# Substitutions in a minibinder against a Hydra protein

The target is von Willebrand factor A domain-containing protein 3B-like, from Hydra vulgaris.

Target sequence: RKLFGIIEGRSICIILDINPDDKQALAYFIKCLISLLKQQLVYVEKFNFIRAASEIITWQPHCVTVTPESVSNAVSWIMDLDLDVKNKSSTVLECLFYAINDTS

Starting binder sequence: MPILTASVDGKQITLYSPAEDPEEAFKDAEDELDETEKLVKDSDYSKKTKKKLEDYLKQMRKSLKEFKKEYKEEEKKKKGKGKKN

Structure prediction before any mutation:
Amino acid sequence: RKLFGIIEGRSICIILDINPDDKQALAYFIKCLISLLKQQLVYVEKFNFIRAASEIITWQPHCVTVTPESVSNAVSWIMDLDLDVKNKSSTVLECLFYAINDTS
Amino acid sequence: MPILTASVDGKQITLYSPAEDPEEAFKDAEDELDETEKLVKDSDYSKKTKKKLEDYLKQMRKSLKEFKKEYKEEEKKKKGKGKKN
Repeated sequence: RKLFGIIEGRSICIILDINPDDKQALAYFIKCLISLLKQQLVYVEKFNFIRAASEIITWQPHCVTVTPESVSNAVSWIMDLDLDVKNKSSTVLECLFYAINDTS
Repeated sequence: MPILTASVDGKQITLYSPAEDPEEAFKDAEDELDETEKLVKDSDYSKKTKKKLEDYLKQMRKSLKEFKKEYKEEEKKKKGKGKKN
């Protein structure tokens, strides 16, 4: 099942804009995201996550190689996300800028 | 769902916020694109950087339109009982 669409390319940066006010949608989102990591990163060489909270929060400073260990670490990071933080509208733009400038 | 995605030079950037309902997800994605495009235009970034950001956002909007089209076509197939494959 392809909830997130088709993942293509050698390097993928996923920007998460999470609204903490909808707990059910969030639980579903996390489940789908974990499924994405397990099923679709096989075609990808490097990945990262960046959260658009009140400030930029990155899982890694740059995209890292896809391995069973790095995927497991990313899953743990996603499951431990602090959902009490509200986003600002400009943080998505800052995440996009950060991802575009990641040269790895 | 849905995913706003852009790919340039082997790098894919995907933006996502959660929603349970597909129509709500489409609206949320469109609102996010609209707001981000406005912020780019009003930003202090250089012209080169703004153009790069705008190119990514244009691809994200195209991907959203394609995803909406595929979703609507799948809904039509459920209504078109009896048609040949």

Nothing here is measured: all structures and outcomes are computed predictions.

## Trial 1: K52Y

The starting binder is the first template, the design each variant is built from and compared with. Its K52, in helix 2, rests against target I100. Determine whether K52Y retains, exceeds or falls short of the template's predicted binding.

Result: It falls far short. The variant has no reliable placement on the target, so a poor fit for the bulky ring is only a guess.

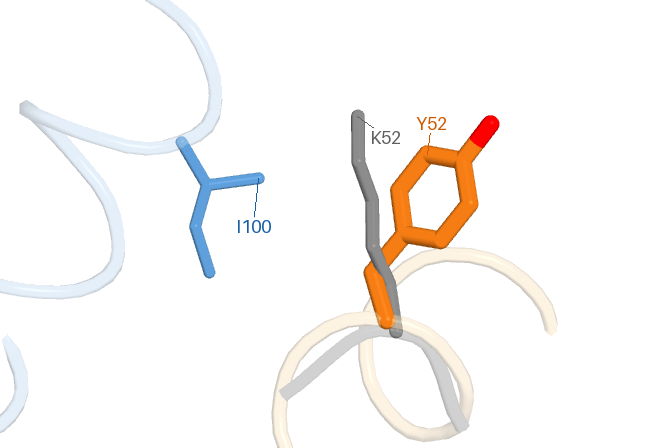
K52Y beside target I100, with the old side chain gray, the new one orange and the target blue. In every panel, a dashed line is a polar contact in that particular model; some don't hold up in repeat predictions, and the text doesn't count them.

## Trial 2: K11Y and L53W

Binder K11, in strand 2, hydrogen-bonds to the backbone of target A99 and D102. Binder L53, in helix 2, nestles against target L93, L96 and I100. Do K11Y and L53W improve predicted affinity?

Result: No, predicted affinity is much poorer, and the pose is uncertain. Lost hydrogen bonds, crowding by tryptophan or both could be responsible.

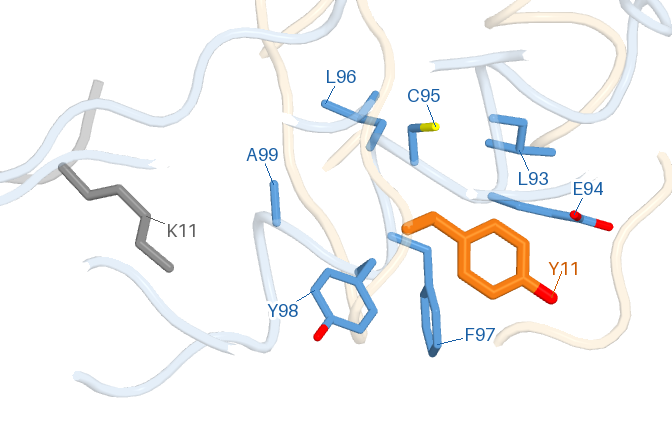
K11Y, laid onto the template's pose, with target residues L93 to A99.

## Trial 3: I13L

Binder I13, in strand 2, touches target I15 and A99. Would you expect I13L to destabilise the complex?

Result: Yes, the complex is likely much destabilised, and no dependable pose emerges. Leucine is similarly large and hydrophobic, which suggests that shape matters here.

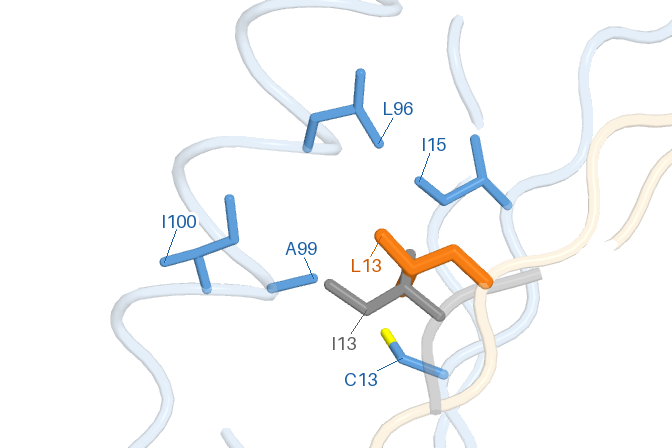
I13L with target C13, I15, L96, A99 and I100.

## Trial 4: K52Q

K52Q puts a neutral amide in place of the helix 2 lysine that meets target I100. Is the variant expected to keep, gain or lose binding?

Result: It is likely to lose binding. Q52 still touches target I100, so the contacts do not explain the loss. Since tyrosine also fares poorly, lysine's charge or flexible length may help.

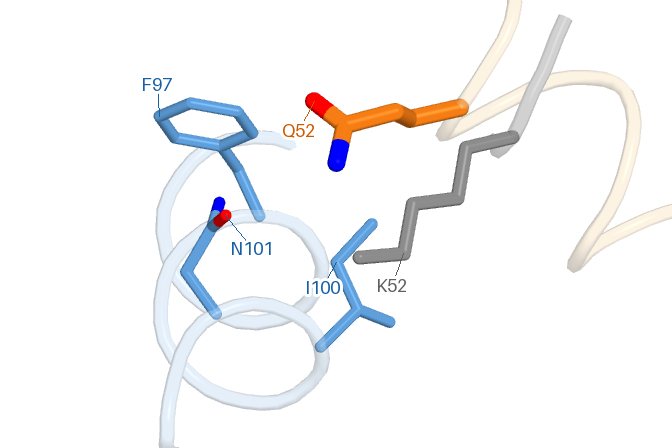
K52Q with target F97, I100 and N101.

## Trial 5: Y16I and L53W

Binder Y16, in strand 2, makes backbone hydrogen bonds with target I15 and D17 and leans on target F29. Binder L53 contacts target L93, L96 and I100. Determine whether Y16I with L53W retains, exceeds or falls short of the template's predicted binding.

Result: It falls short, and the new contacts are unclear. Both variants containing W53 lose ground, hinting at crowding, but neither tests it alone.

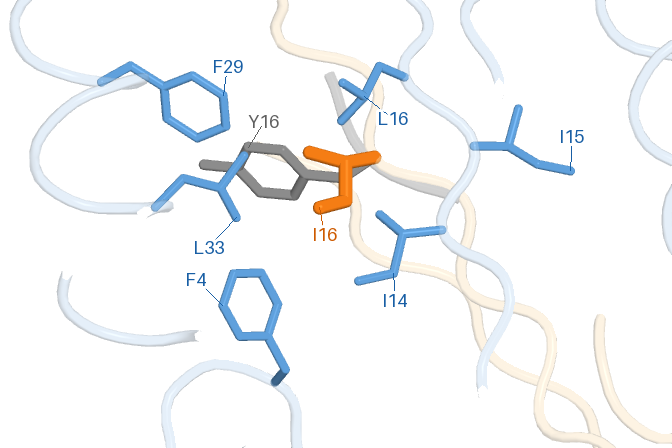
Y16I with target F4, I14, F29 and L33.

## Trial 6: K11L and I13A

On binder strand 2, K11 hydrogen-bonds to target A99 and D102, while I13 lies against target I15 and A99. Do K11L and I13A give better predicted affinity than the template has?

Result: No, predicted affinity is far poorer, with no settled pose. Leucine cannot make lysine's side-chain hydrogen bonds, and alanine may leave a cavity; either could contribute.

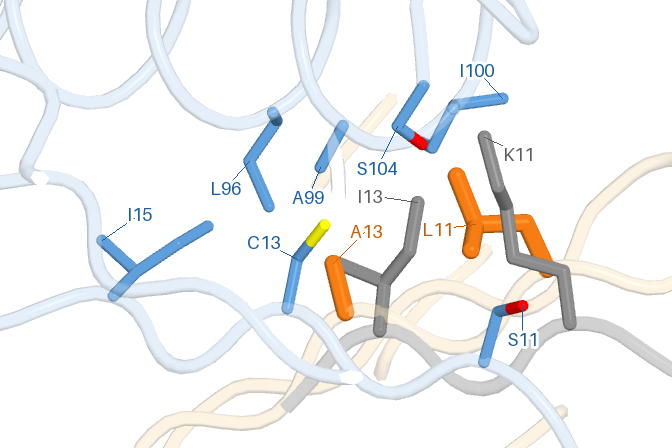
K11L and I13A with target C13, I15, A99 and I100.

## Trial 7: G10Y and Q12A

Binder loop residue G10 pairs its backbone with target R10 and S11. Binder Q12, in strand 2, pairs with target S11 and C13 and touches target I12. Would you expect G10Y with Q12A to destabilise the complex?

Result: Yes, it is likely destabilised, and its geometry is uncertain. Replacing flexible glycine may strain the loop, or alanine may give up useful packing.

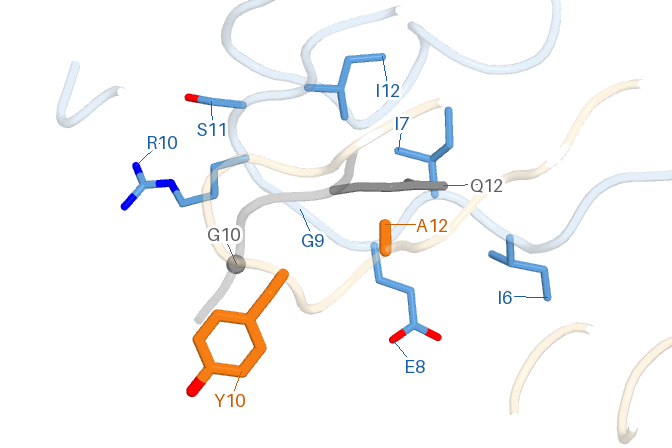
G10Y and Q12A with target residues I6 to I12.

## Trial 8: L15S and M60V

Binder L15, in strand 2, sits against target I15 and V92. Binder M60, in helix 2, only grazes target L96. Should L15S with M60V keep, gain or lose binding?

Result: The variant is likely to lose binding. No trustworthy pose shows why, though both shorter side chains could reduce hydrophobic packing.

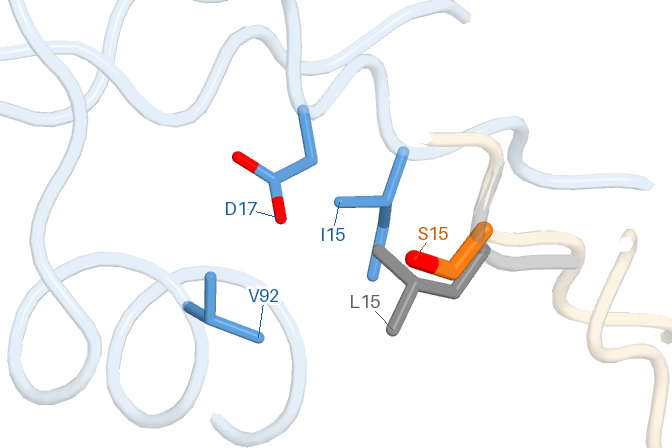
L15S with target I15, D17 and V92.

## Trial 9: Y45K

Y45, in the loop between the binder's helices, lies on target L93 and F97. Determine whether Y45K retains, exceeds or falls short of the template's predicted binding.

Result: It falls short, and the binder's position is unresolved. A charged, flexible lysine probably covers this hydrophobic patch less well than an aromatic ring.

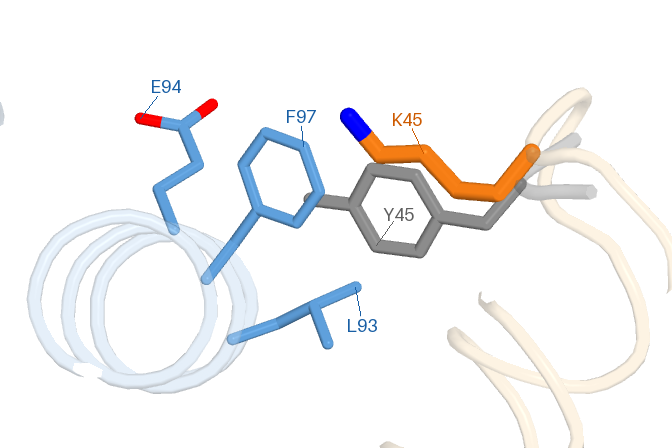
Y45K with target L93, E94 and F97.

## Trial 10: G10N and Y16N

Binder G10 and Y16 bond to opposite ends of the target strand, at R10 and S11 and at I15 and D17 respectively. Y16 also touches target F29. Do G10N and Y16N improve predicted affinity?

Result: No, predicted affinity is much poorer, and no reliable contacts can be read. Asparagine may be too polar beside target F29, or may alter the binder loop.

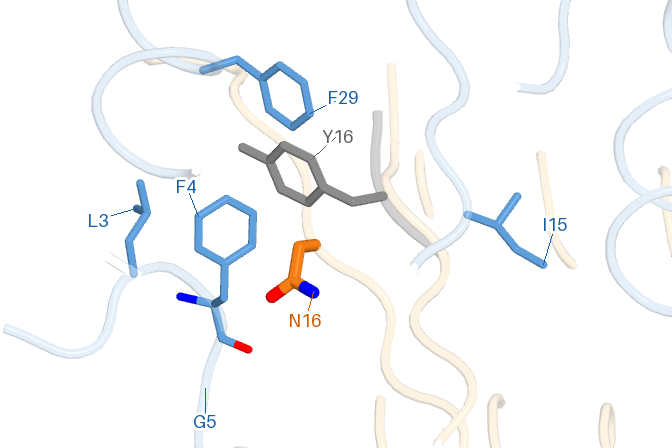
Y16N, laid onto the template's pose, with target F4, I15 and F29.

## Trial 11: I13E

I13E introduces a carboxylate where binder strand 2 meets target I15 and A99. Would you expect it to destabilise the complex?

Result: Yes, the complex is likely greatly destabilised, with no dependable pose. Burying a charge is costly, but leucine's loss here suggests that isoleucine's shape counts too.

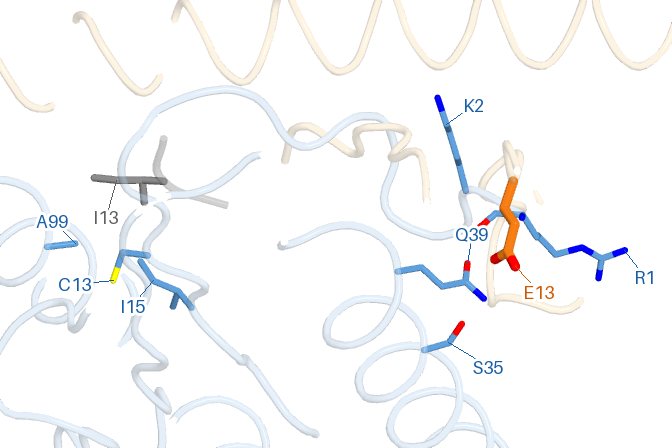
I13E, laid onto the template's pose, with target C13, I15 and A99.

## Trial 12: Y16I

The template is still the starting binder, whose Y16 touches target F29 and bonds to the backbone of target I15 and D17. Is Y16I alone expected to keep, gain or lose binding?

Result: It is likely to gain binding, and the variant becomes the template. I16 keeps the backbone bonds and packs against target I14 and L36. Binder S17 gains a hydrogen bond to target D17, and binder E20 is no longer near the like-charged target D22. Hydrophobic, strand-favoring isoleucine probably suits this spot better than tyrosine or asparagine. This also points to L53W as the liability in trial 5.

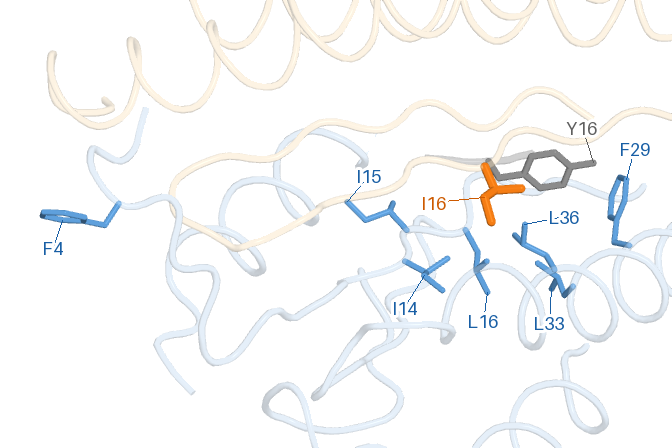
Y16I with target I14, F29, L33 and L36.

## Trial 13: Y56V

Binder Y56, in helix 2, presses on target I100. Determine whether Y56V retains, exceeds or falls short of the template's predicted binding.

Result: It exceeds it, and Y56V joins Y16I in the template. V56 only brushes target L96 and I100, but binder M60 now packs against target L96. Removing the large ring may let the helix settle more favorably.

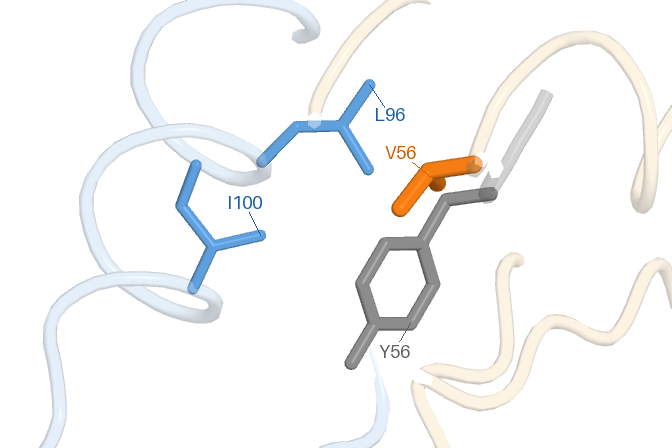
Y56V with target L96 and I100.

## Trial 14: E32T and V56S

Binder E32, in helix 1, touches target V92 and forms a salt bridge with target K86, though it lies near the like-charged target D17. Binder V56 lightly contacts target L96 and I100. Do E32T and V56S improve predicted affinity?

Result: No, predicted affinity is poorer. T32 keeps only the contact with target V92, and S56 meets target L96. Binder V8, K11 and L57 gain contacts with target I100, S11 and L96 respectively. The lost salt bridge, or a polar serine on a hydrophobic surface, may outweigh these additions.

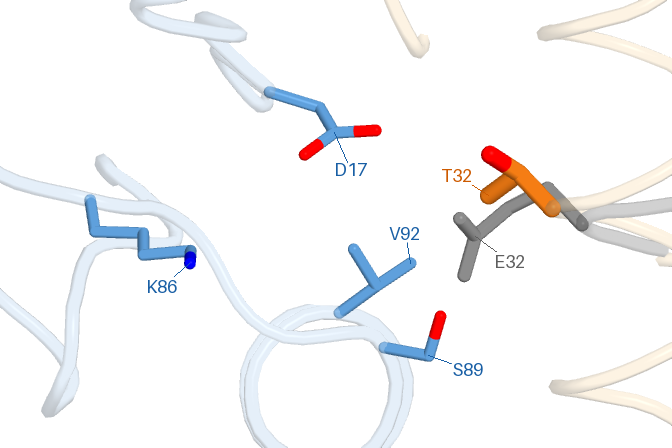
E32T with target D17, K86, S89 and V92.

## Trial 15: P2L and F67D

Neither binder P2, in strand 1, nor binder F67, in helix 2, touches the target consistently. Would you expect P2L with F67D to destabilise the complex?

Result: No, the complex is likely stabilised, and both substitutions enter the template. L2 still makes no lasting contact, while D67 meets target F4. Binder M1, I3 and L15 gain contacts with target L33, L3 and D17 respectively. The binder's N-terminal region may seat better, but neither substitution can be credited alone.

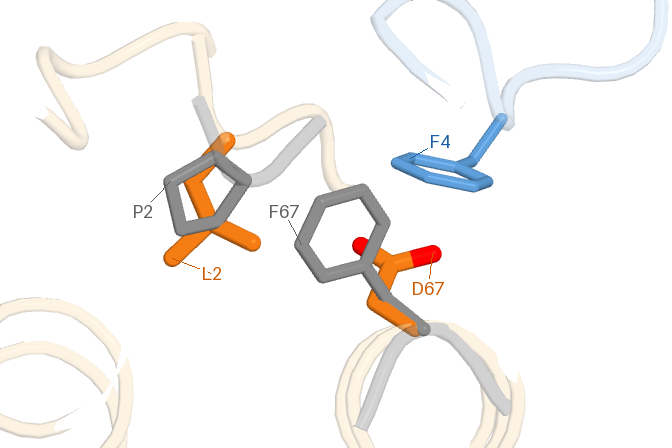
P2L and F67D with target F4.

## Trial 16: D67T

Binder D67 now rests against target F4. Is D67T expected to keep, gain or lose binding?

Result: It is likely to keep about the same binding, and the template retains D67. T67 also touches target F4, and binder Q12 gains a contact with target E8. A negative charge therefore seems unnecessary at position 67.

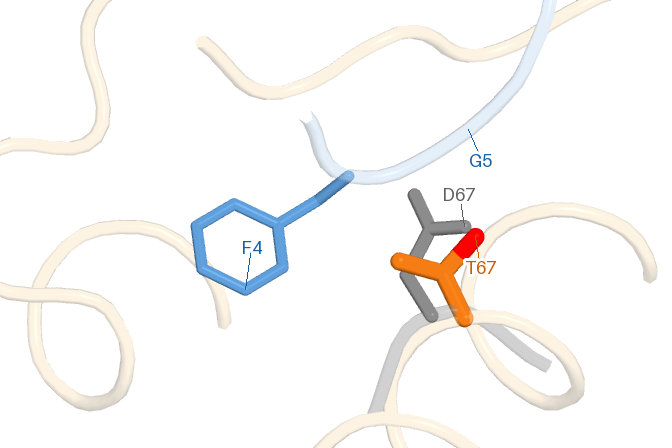
D67T with target F4 and G5.

## The final design

The best design in the series carries P2L, Y16I, Y56V and F67D. It is predicted to bind far better than the starting binder, through a confidently modelled interface.

Final sequence: MLILTASVDGKQITLISPAEDPEEAFKDAEDELDETEKLVKDSDYSKKTKKKLEDVLKQMRKSLKEDKKEYKEEEKKKKGKGKKN

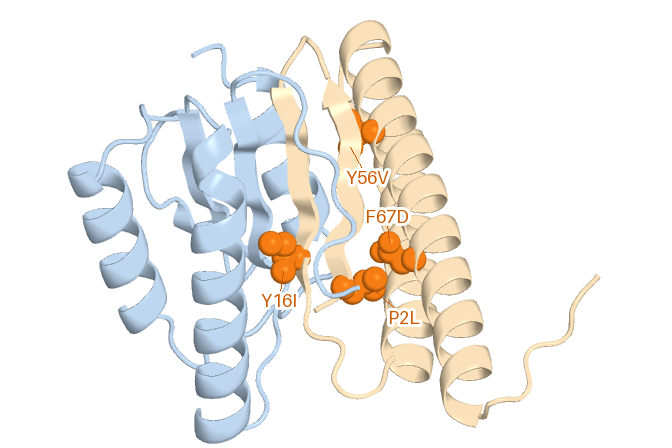
The final complex, with the target pale blue, the binder pale orange and the substituted side chains as orange spheres.

## What this target wants from a binder

The predictions favor a binder strand paired with target S11 to D17 through the backbones of binder positions 12, 14 and 16. Isoleucine is the preferred residue among those tried at 13 and 16. Keeping binder G10, K11, Q12 and L15 looks prudent, although each is tested only alongside another substitution.

The target's helical patch of V92, L93, L96, F97 and I100 appears to want hydrophobic cover, supplied largely by binder V40, Y45, L53 and M60. Nearby on the binder, the predictions favor lysine at 52, valine over tyrosine at 56 and, tentatively, the salt-bridging glutamate at 32. Toward the target's N-terminus, they favor binder L2 combined with aspartate or threonine at 67.

They argue against leucine or glutamate at binder position 13, lysine at 45, tyrosine or glutamine at 52 and tryptophan at 53. Fit seems to matter more than bulk, and added contacts alone do not ensure better predicted binding.